# Swapping antibody residues against a Burkholderiaceae RRM domain

The antibody Fv studied here covers a patch of helices, loops and chain ends on an RRM domain-containing protein from Burkholderiaceae. This surface mixes acidic, basic and hydrophobic side chains.

Target sequence: MKVLIRGLHRDVTEQMLRDKLATYAPVTSVELMREGDPNHPWAWVNLDIDAFTAWRLLRQLDRQYFAGSMMRWYIPAHQG

Starting design: VH: QVQLQESGPGLVKPSETLSLTCTVSGFLSIHDLYHWVRQAPGKGLEWLGVIDVSGLTEYNTPFTSRLTISVDTSKNQFSLKLSSVTAADTAVYYCARSRFSAIDHWGQGTLVTVSS VL: EIVLTQSPDFQSVTPKEKVTITCRASQSVDNRLHWYQQKPDQSPKLLIKHVSRLESGIPSRFSGSGSGTDFTLTINSLEAEDAATYYCQQDGGLTYTFGQGTKLEIK

The predicted pose of the binder on its target:
Amino acid sequence: MKVLIRGLHRDVTEQMLRDKLATYAPVTSVELMREGDPNHPWAWVNLDIDAFTAWRLLRQLDRQYFAGSMMRWYIPAHQG
Amino acid sequence: QVQLQESGPGLVKPSETLSLTCTVSGFLSIHDLYHWVRQAPGKGLEWLGVIDVSGLTEYNTPFTSRLTISVDTSKNQFSLKLSSVTAADTAVYYCARSRFSAIDHWGQGTLVTVSS
Amino acid sequence: EIVLTQSPDFQSVTPKEKVTITCRASQSVDNRLHWYQQKPDQSPKLLIKHVSRLESGIPSRFSGSGSGTDFTLTINSLEAEDAATYYCQQDGGLTYTFGQGTKLEIK
């Protein structure tokens, strides 16, 4: 399942985000994007999970603070 | 290795509530989803719904008005109630588990017959 | 709801032949497609998860391929014990669905 995470702190690295998410689910990939607003990077994340688990994680982690900034979680309607 | 076992009455009268319990070996895991799947005689598999340890559920659309799945973490059990049953609800009922992925563990199944 | 349509519904097959079963989804499920085997009077058994990942203990004659909406289960050299009903199942949607099943019999 592919998810979009926005609102990350500028000091967040791909490894920091991967380590955070690995406690919840198997992480296939993290692509951190700093283009546009480098103070608020965003990431595409692929998780090796079913859709029900992805929406459960969104409910749990959306609007949660990580490294001092609020994460915003989005699950695209089209998964590929 | 996790094991699942269905229990409950094998015979239910029309219009009554079908009630089953699944007992899971060990304890219910926060990483797992717990499913009910049924199979009418000579027919294919039909997914009924899913629950996690927090009690979050999703039901197959035709069953949303009649189906309740619940969990009791202190007893390592999850349960199914299907109200207003008819002969069309006669099936083998399976409880099952998935861990982030496909359903990898299934109970033996229990036949429930809806008959007057 | 994501509908999975299997083809064929039934196939009678000679041992040692290659068998191909298809599963088509009504909308993309990406790689969230799994295959199960069910022998008479038994519970289903997971064969392949995530399109092509063989479950532990499953013979290498089983393989899976496809993506998006079109998926295939292949049995490369059919054995007598492979006589069963096969189901595809998706977990890319919020509700789970199974295909209608494909019954394989030995000639």
């Amino acid at each position: 399942m592919k998810v979009l995470i926005r609102g990350l702190h500028r000091d967040v690295t791909e490894q920091m985000l991967r380590d955070k998410l690995a406690t919840y689910a198997p992480v296939t990939s993290v692509e951190l994007m700093r283009e546009g607003d480098p103070n608020h990077p965003w990431a595409w994340v692929n998780l090796d999970i079913d859709a029900f688990t992805a929406w459960r994680l969104l409910r749990q982690l959306d609007r949660q603070y990580f490294a001092g900034s609020m994460m915003r979680w989005y699950i695209p309607a089209h998964q590929g | 290795q996790v094991q699942l076992q269905e229990s409950g009455p094998g015979l239910v009268k029309p219009s009554e509530t079908l009630s089953l319990t699944c007992t899971v070996s060990g304890f219910l895991s926060i990483h797992d989803l717990y499913h009910w799947v049924r199979q009418a005689p000579g027919k294919g598999l039909e997914w009924l719904g899913v629950i996690d340890v927090s009690g979050l559920t999703e039901y197959n659309t035709p069953f949303t008005s009649r189906l309740t799945i619940s969990v009791d973490t202190s007893k390592n059990q999850f349960s199914l109630k299907l109200s207003s049953v008819t002969a069309a609800d006669t099936a083998v009922y399976y409880c099952a588990r998935s861990r982030f992925s496909a359903i990898d563990h299934w109970g033996q199944g229990t036949l429930v017959t809806v008959s007057s | 709801e994501i509908v999975l349509t299997q083809s064929p519904d039934f196939q009678s097959v000679t041992p040692k032949e290659k068998v191909t079963i298809t599963c088509r989804a009504s909308q993309s499920v990406d790689n969230r497609l799994h295959w199960y085997q069910q022998k008479p009077d038994q519970s289903p058994k997971l064969l392949i998860k995530h399109v092509s990942r063989l479950e532990s203990g499953i013979p290498s004659r089983f393989s899976g391929s496809g993506s998006g909406t079109d998926f295939t289960l292949t049995i490369n050299s059919l054995e007598a014990e492979d006589a069963a009903t096969y189901y595809c199942q998706q977990d890319g949607g919020l509700t789970y669905t199974f295909g209608q099943g494909t019954k394989l019999e030995i000639k």

All structures and binding effects below are computed predictions, not measurements. Residues are numbered sequentially along each chain, not by an antibody scheme. Each trial applies swaps to the template, the best design so far, and is compared with it.

## Trial 1: heavy-chain His31Tyr/light-chain Arg32Lys

His31 grazes target Tyr24; Arg32 salt-bridges target Asp48, hydrogen-bonds Ile49's backbone and touches Asp50. What do tyrosine and lysine change?

Result: The ranking is about level, so the template stays. Tyrosine remains peripheral, and lysine loses the Asp50 contact but keeps both polar bonds, which probably explains the tie.

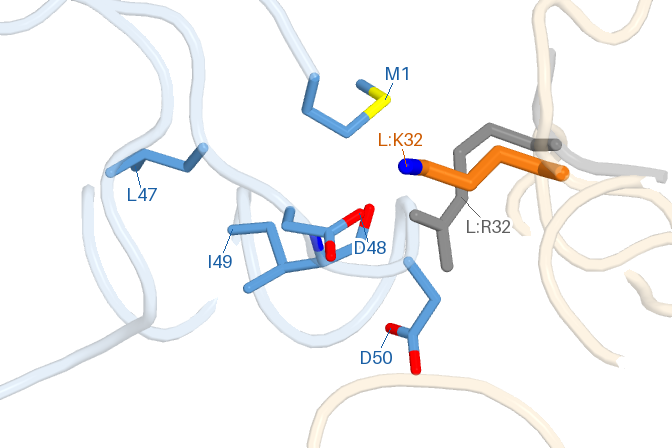
Light-chain Arg32Lys near Asp48, Ile49 and Asp50, with the old side chain gray, the new orange and target residues blue. Only one of the repeated predictions is pictured each time, with dashes for its possible hydrogen bonds; the text follows the consensus of the predictions, so the two can differ.

## Trial 2: heavy-chain Asp52Gly/light-chain Arg53Tyr

Asp52 forms a salt bridge with target Arg56, and Arg53 with target Asp48. Can neutral residues serve instead?

Result: The variant ranks worse and has no reliable pose. Removing both charge pairs is a plausible cause.

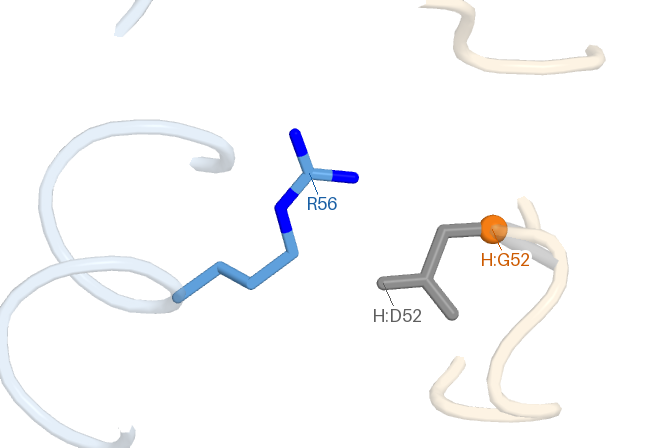
Heavy-chain Asp52Gly near target Arg56, overlaid on the template's pose.

## Trial 3: heavy-chain Thr57Asn/light-chain Tyr96Val

Thr57 brushes target Phe52, while Tyr96 rests against and hydrogen-bonds target Asp50. How do asparagine and valine compare?

Result: They rank worse, with the binder's placement uncertain. Valine lacks tyrosine's reach and hydroxyl, so Asp50 probably loses a partner.

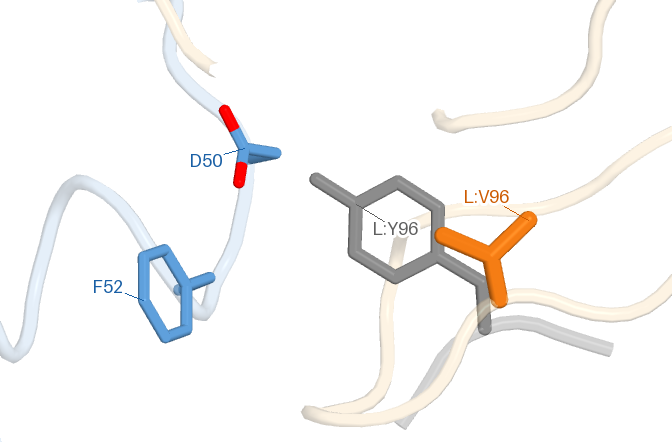
Light-chain Tyr96Val with target Asp50 and Phe52.

## Trial 4: light-chain Arg32His/Arg53Gln

Both arginines pair with target Asp48. What happens with shorter polar residues?

Result: This design ranks worse, and its contacts cannot be trusted. Withdrawing both positive charges together may leave Asp48 poorly complemented.

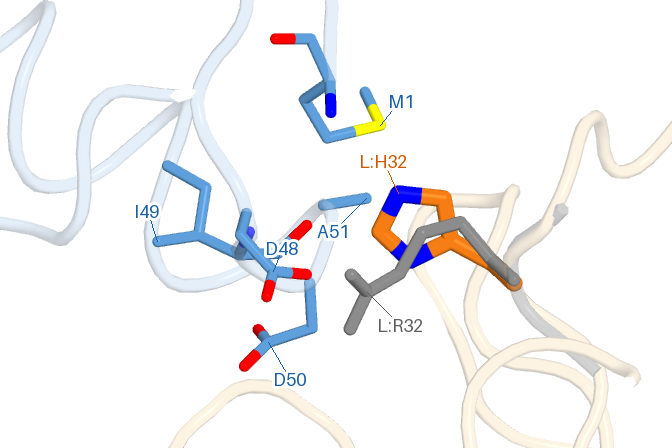
Light-chain Arg32His near target Asp48 and Ile49, overlaid on the template's pose.

## Trial 5: light-chain Ser28His/Gly92Ile

Ser28 skims target Gly80, and Gly92 skims target Met1 and Ala51. Does added bulk matter?

Result: The ranking hardly moves, and neither swap is kept. Ile92 reaches target Gln79 and light-chain Leu94 meets Ala51, but light-chain Arg32 leaves Asp50, perhaps offsetting those gains.

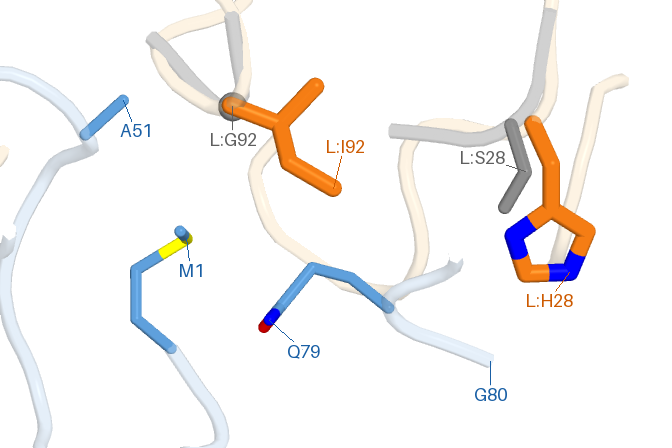
Light-chain Ser28His/Gly92Ile with target Met1, Ala51, Gln79 and Gly80.

## Trial 6: heavy-chain Ser101Gly/light-chain Glu55Leu

Ser101 lightly touches target Asp50; Glu55 has no consistent target contact. What follows from glycine and leucine?

Result: The pair ranks better and enters the template. Gly101 makes a backbone hydrogen bond to Asp50, while heavy-chain Phe100 loses its own and light-chain Arg32 stops touching that residue. Glycine's flexibility may help, as may removing negative charge from a binder facing an acidic patch.

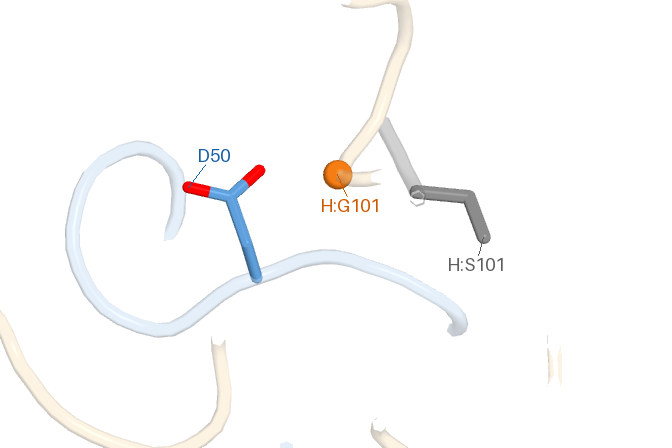
Heavy-chain Ser101Gly beside target Asp50.

## Trial 7: heavy-chain Gly101Lys/light-chain Arg53Tyr

Gly101's backbone bonds to target Asp50, and Arg53 pairs with target Asp48. Do lysine and tyrosine suit these acids?

Result: The design ranks worse, without a dependable pose. Lysine may crowd the loop, and tyrosine cannot form the salt bridge.

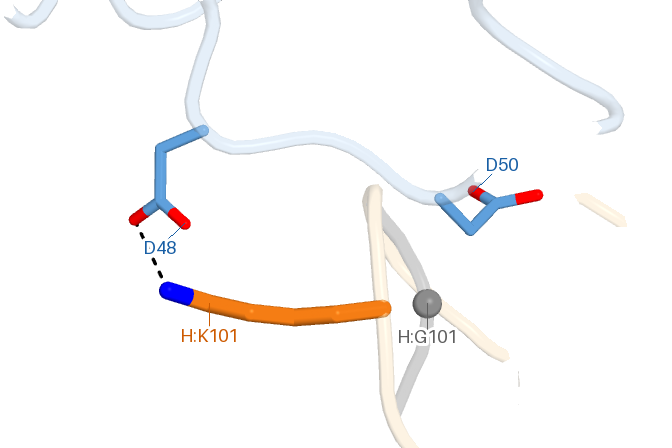
Heavy-chain Gly101Lys with target Asp48 and Asp50.

## Trial 8: light-chain Arg32Trp/Gly93Phe

Arg32 engages target Asp48 and Ile49, while Gly93 grazes target Ala51. How do aromatic rings fare?

Result: They rank far worse. No clear binding arrangement emerges, but the rings may be too bulky for these sites.

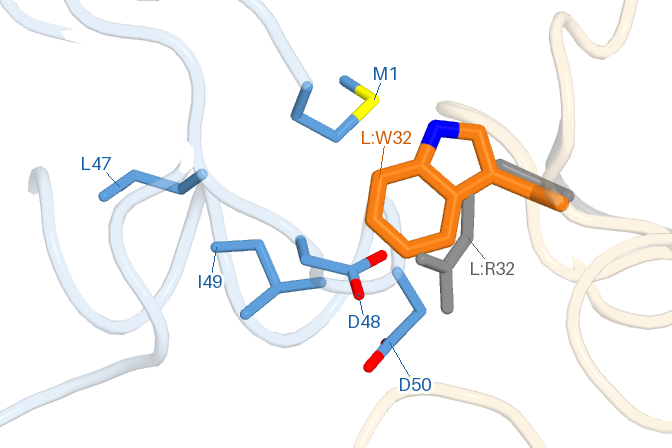
Light-chain Arg32Trp near target Asp48 and Ile49, overlaid on the template's pose.

## Trial 9: light-chain Arg32Lys/Asp91Asn

Arg32 bonds to target Asp48 and Ile49. Asp91 lies against target Asp50 and shares a backbone hydrogen bond with Ala51. What do two conservative swaps do?

Result: The variant ranks far worse, its pose unresolved. Lys32 is tolerated in trial 1, so suspicion falls on Asn91, though the contacts do not explain why.

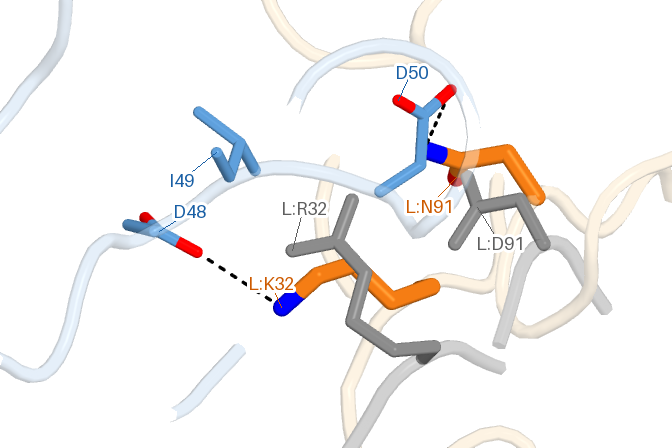
Light-chain Arg32Lys/Asp91Asn with target Asp48, Ile49 and Asp50.

## Trial 10: heavy-chain Ile30Glu/light-chain Gly93Ser

In the template, Ile30's backbone hydrogen-bonds target Arg56, and Gly93 brushes target Ala51. What does added polarity bring?

Result: A better ranking makes this the template. Both contacts persist. Heavy-chain Phe100 gains target Thr53 and light-chain Leu94 gains target Phe52, while heavy-chain Gly101 loses its Asp50 bond. Glutamate may complement Arg56's charge, although no salt bridge appears between them.

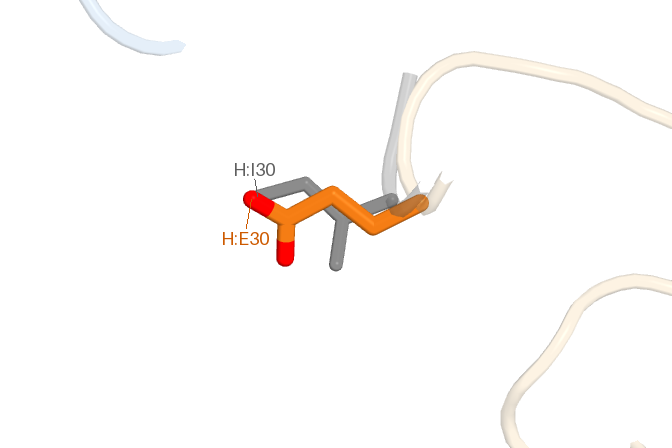
Heavy-chain Ile30Glu, with no target residue close enough to draw.

## Trial 11: heavy-chain Asp52Tyr/light-chain Arg32Lys

Asp52 touches target Phe52 and pairs with Arg56; Arg32 holds target Asp48 and Ile49. How do tyrosine and lysine perform here?

Result: They rank far worse, leaving the interface uncertain. Given trial 1, tyrosine is the likelier cause, adding bulk and removing the charge facing Arg56.

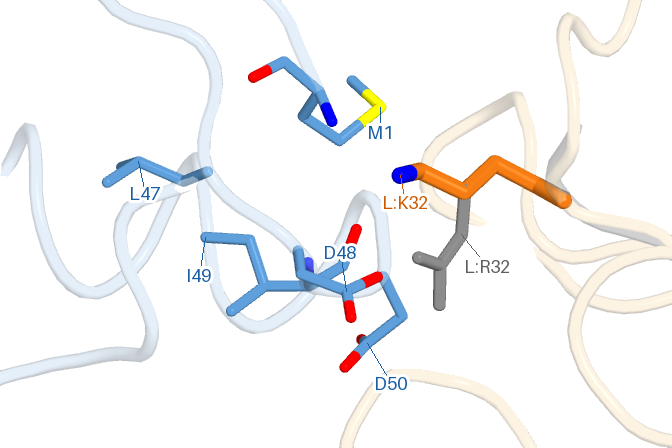
Light-chain Arg32Lys near target Asp48 and Ile49, overlaid on the template's pose.

## Trial 12: heavy-chain Val50Tyr/light-chain Arg32Lys

Val50 sits against target Phe52, and Arg32 still engages target Asp48 and Ile49. What if the tyrosine goes here instead?

Result: Again the design ranks far worse and cannot be placed reliably. The space beside Phe52 may fit valine but not a large ring.

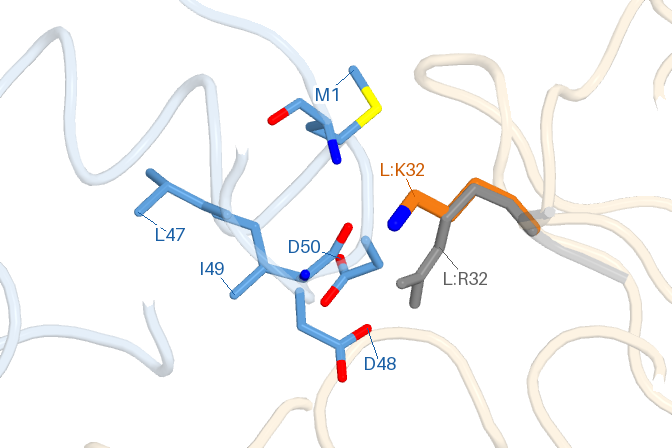
Light-chain Arg32Lys on the template's pose, beside target Asp48, Ile49 and Asp50.

## Trial 13: light-chain Gly92Leu/Thr95Pro

Gly92 only skims target Met1 and Ala51; Thr95 makes no lasting contact. What do leucine and proline do to this loop?

Result: The design ranks better, and both swaps carry forward. Leu92 nestles against target Met1 and Gln79. Light-chain Leu94 trades target Trp55 for Ala51, and light-chain Tyr96 gains a hydrogen bond to target Phe52's backbone. Leucine may fill a gap while proline steadies the loop.

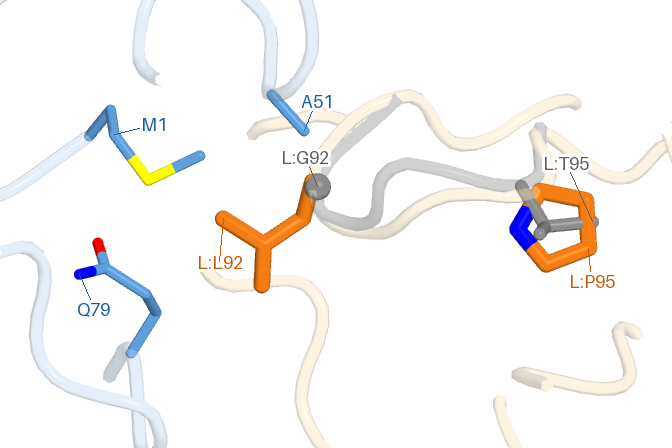
Light-chain Gly92Leu/Thr95Pro with target Met1, Ala51 and Gln79.

## Trial 14: light-chain Arg32Gln/Asp91Asn

Arg32 contacts target Asp48 and Ile49, and Asp91 contacts target Asp50 and Ala51. Can amides replace both charges?

Result: This combination ranks far worse. Gln32 keeps the Ile49 hydrogen bond but not the salt bridge, and light-chain Leu94 loses target Phe52. Asn91 retains aspartate's contacts, yet also appears in trial 9, suggesting a cost those contacts do not reveal.

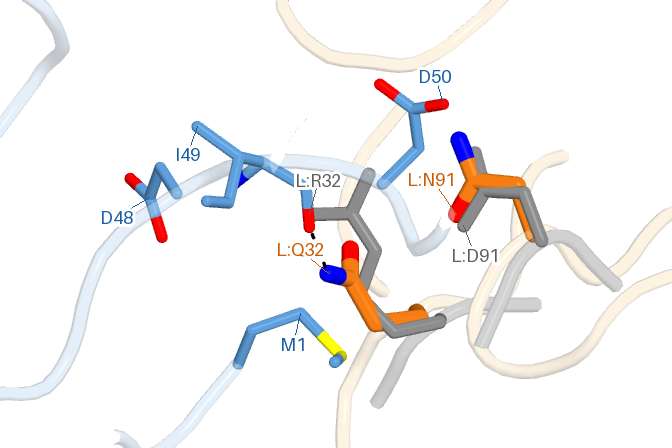
Light-chain Arg32Gln/Asp91Asn with target Met1, Asp48, Ile49 and Asp50.

## Trial 15: light-chain Asp91Arg/Leu94His

Asp91 adjoins target Asp50 and Ala51; Leu94 covers target Ala51 and Phe52. How do a charge reversal and a histidine fare?

Result: The ranking is far worse, with no trustworthy pose. Despite opposing Asp50's charge, arginine may disturb the loop, and histidine may spoil hydrophobic packing.

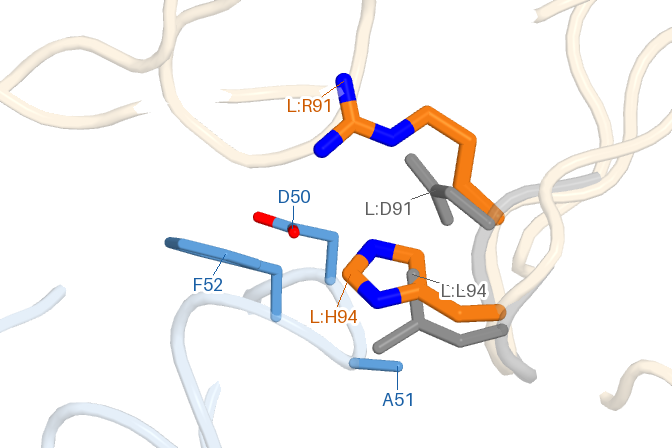
Light-chain Asp91Arg/Leu94His near target Asp50, Ala51 and Phe52, overlaid on the template's pose.

## Trial 16: light-chain Ser28Phe/Arg32Asn

Ser28 grazes target Gly80, while Arg32 bonds to target Asp48 and Ile49. What do a ring and a short amide change?

Result: They rank better and join the template. Phe28 lies against target Gln79 and Gly80. Asn32 gives up the salt bridge but hydrogen-bonds the backbones of target Met1 and Ile49. Light-chain Asp30 now bonds to Met1's backbone, and light-chain Asn31 replaces light-chain His50 in hydrogen-bonding Asp48. The added packing and polar network together may outweigh the lost charge pair.

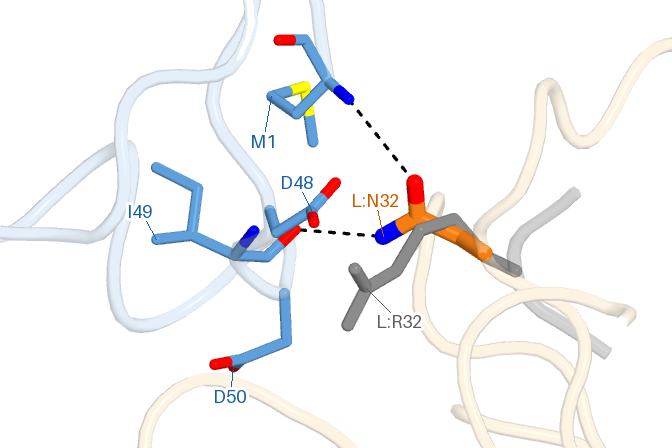
Light-chain Arg32Asn with target Met1, Asp48, Ile49 and Asp50.

## The combined swaps

The best design carries heavy-chain Ile30Glu/Ser101Gly and light-chain Ser28Phe/Arg32Asn/Glu55Leu/Gly92Leu/Gly93Ser/Thr95Pro. It ranks far better than the start, and its interface is predicted with confidence. The swaps arrive in pairs, so none earns sole credit.

Final design: VH: QVQLQESGPGLVKPSETLSLTCTVSGFLSEHDLYHWVRQAPGKGLEWLGVIDVSGLTEYNTPFTSRLTISVDTSKNQFSLKLSSVTAADTAVYYCARSRFGAIDHWGQGTLVTVSS VL: EIVLTQSPDFQSVTPKEKVTITCRASQFVDNNLHWYQQKPDQSPKLLIKHVSRLLSGIPSRFSGSGSGTDFTLTINSLEAEDAATYYCQQDLSLPYTFGQGTKLEIK

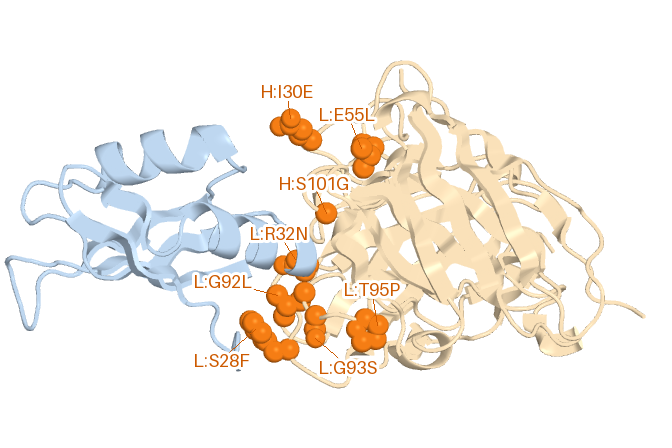
The final complex, with the target pale blue, the binder pale orange and changed side chains as orange spheres.

## What this target wants

Around target Phe52, the predictions favor aliphatic side chains: heavy-chain Leu33, Val50 and Leu56, and light-chain Leu94. Heavy-chain Phe100 supplies a ring against target Tyr24, Ala25, Pro26 and Ile49.

They also favor opposite charges, with heavy-chain Asp52 facing target Arg56 and light-chain Arg53 facing target Asp48. Target Asp50 takes hydrogen bonds from light-chain Tyr96 and the backbone of heavy-chain Gly101, with light-chain Asp91 alongside despite its like charge.

At the target's chain ends, the preferred design combines hydrophobic light-chain Phe28 and Leu92 with a short amide at light-chain 32 that bonds to target backbone.

With the caution that paired swaps require, the predictions argue against large rings at heavy-chain 50 and 52 or light-chain 32 and 93, lysine at heavy-chain 101, and replacing heavy-chain Asp52 or light-chain Arg53, Asp91 or Tyr96.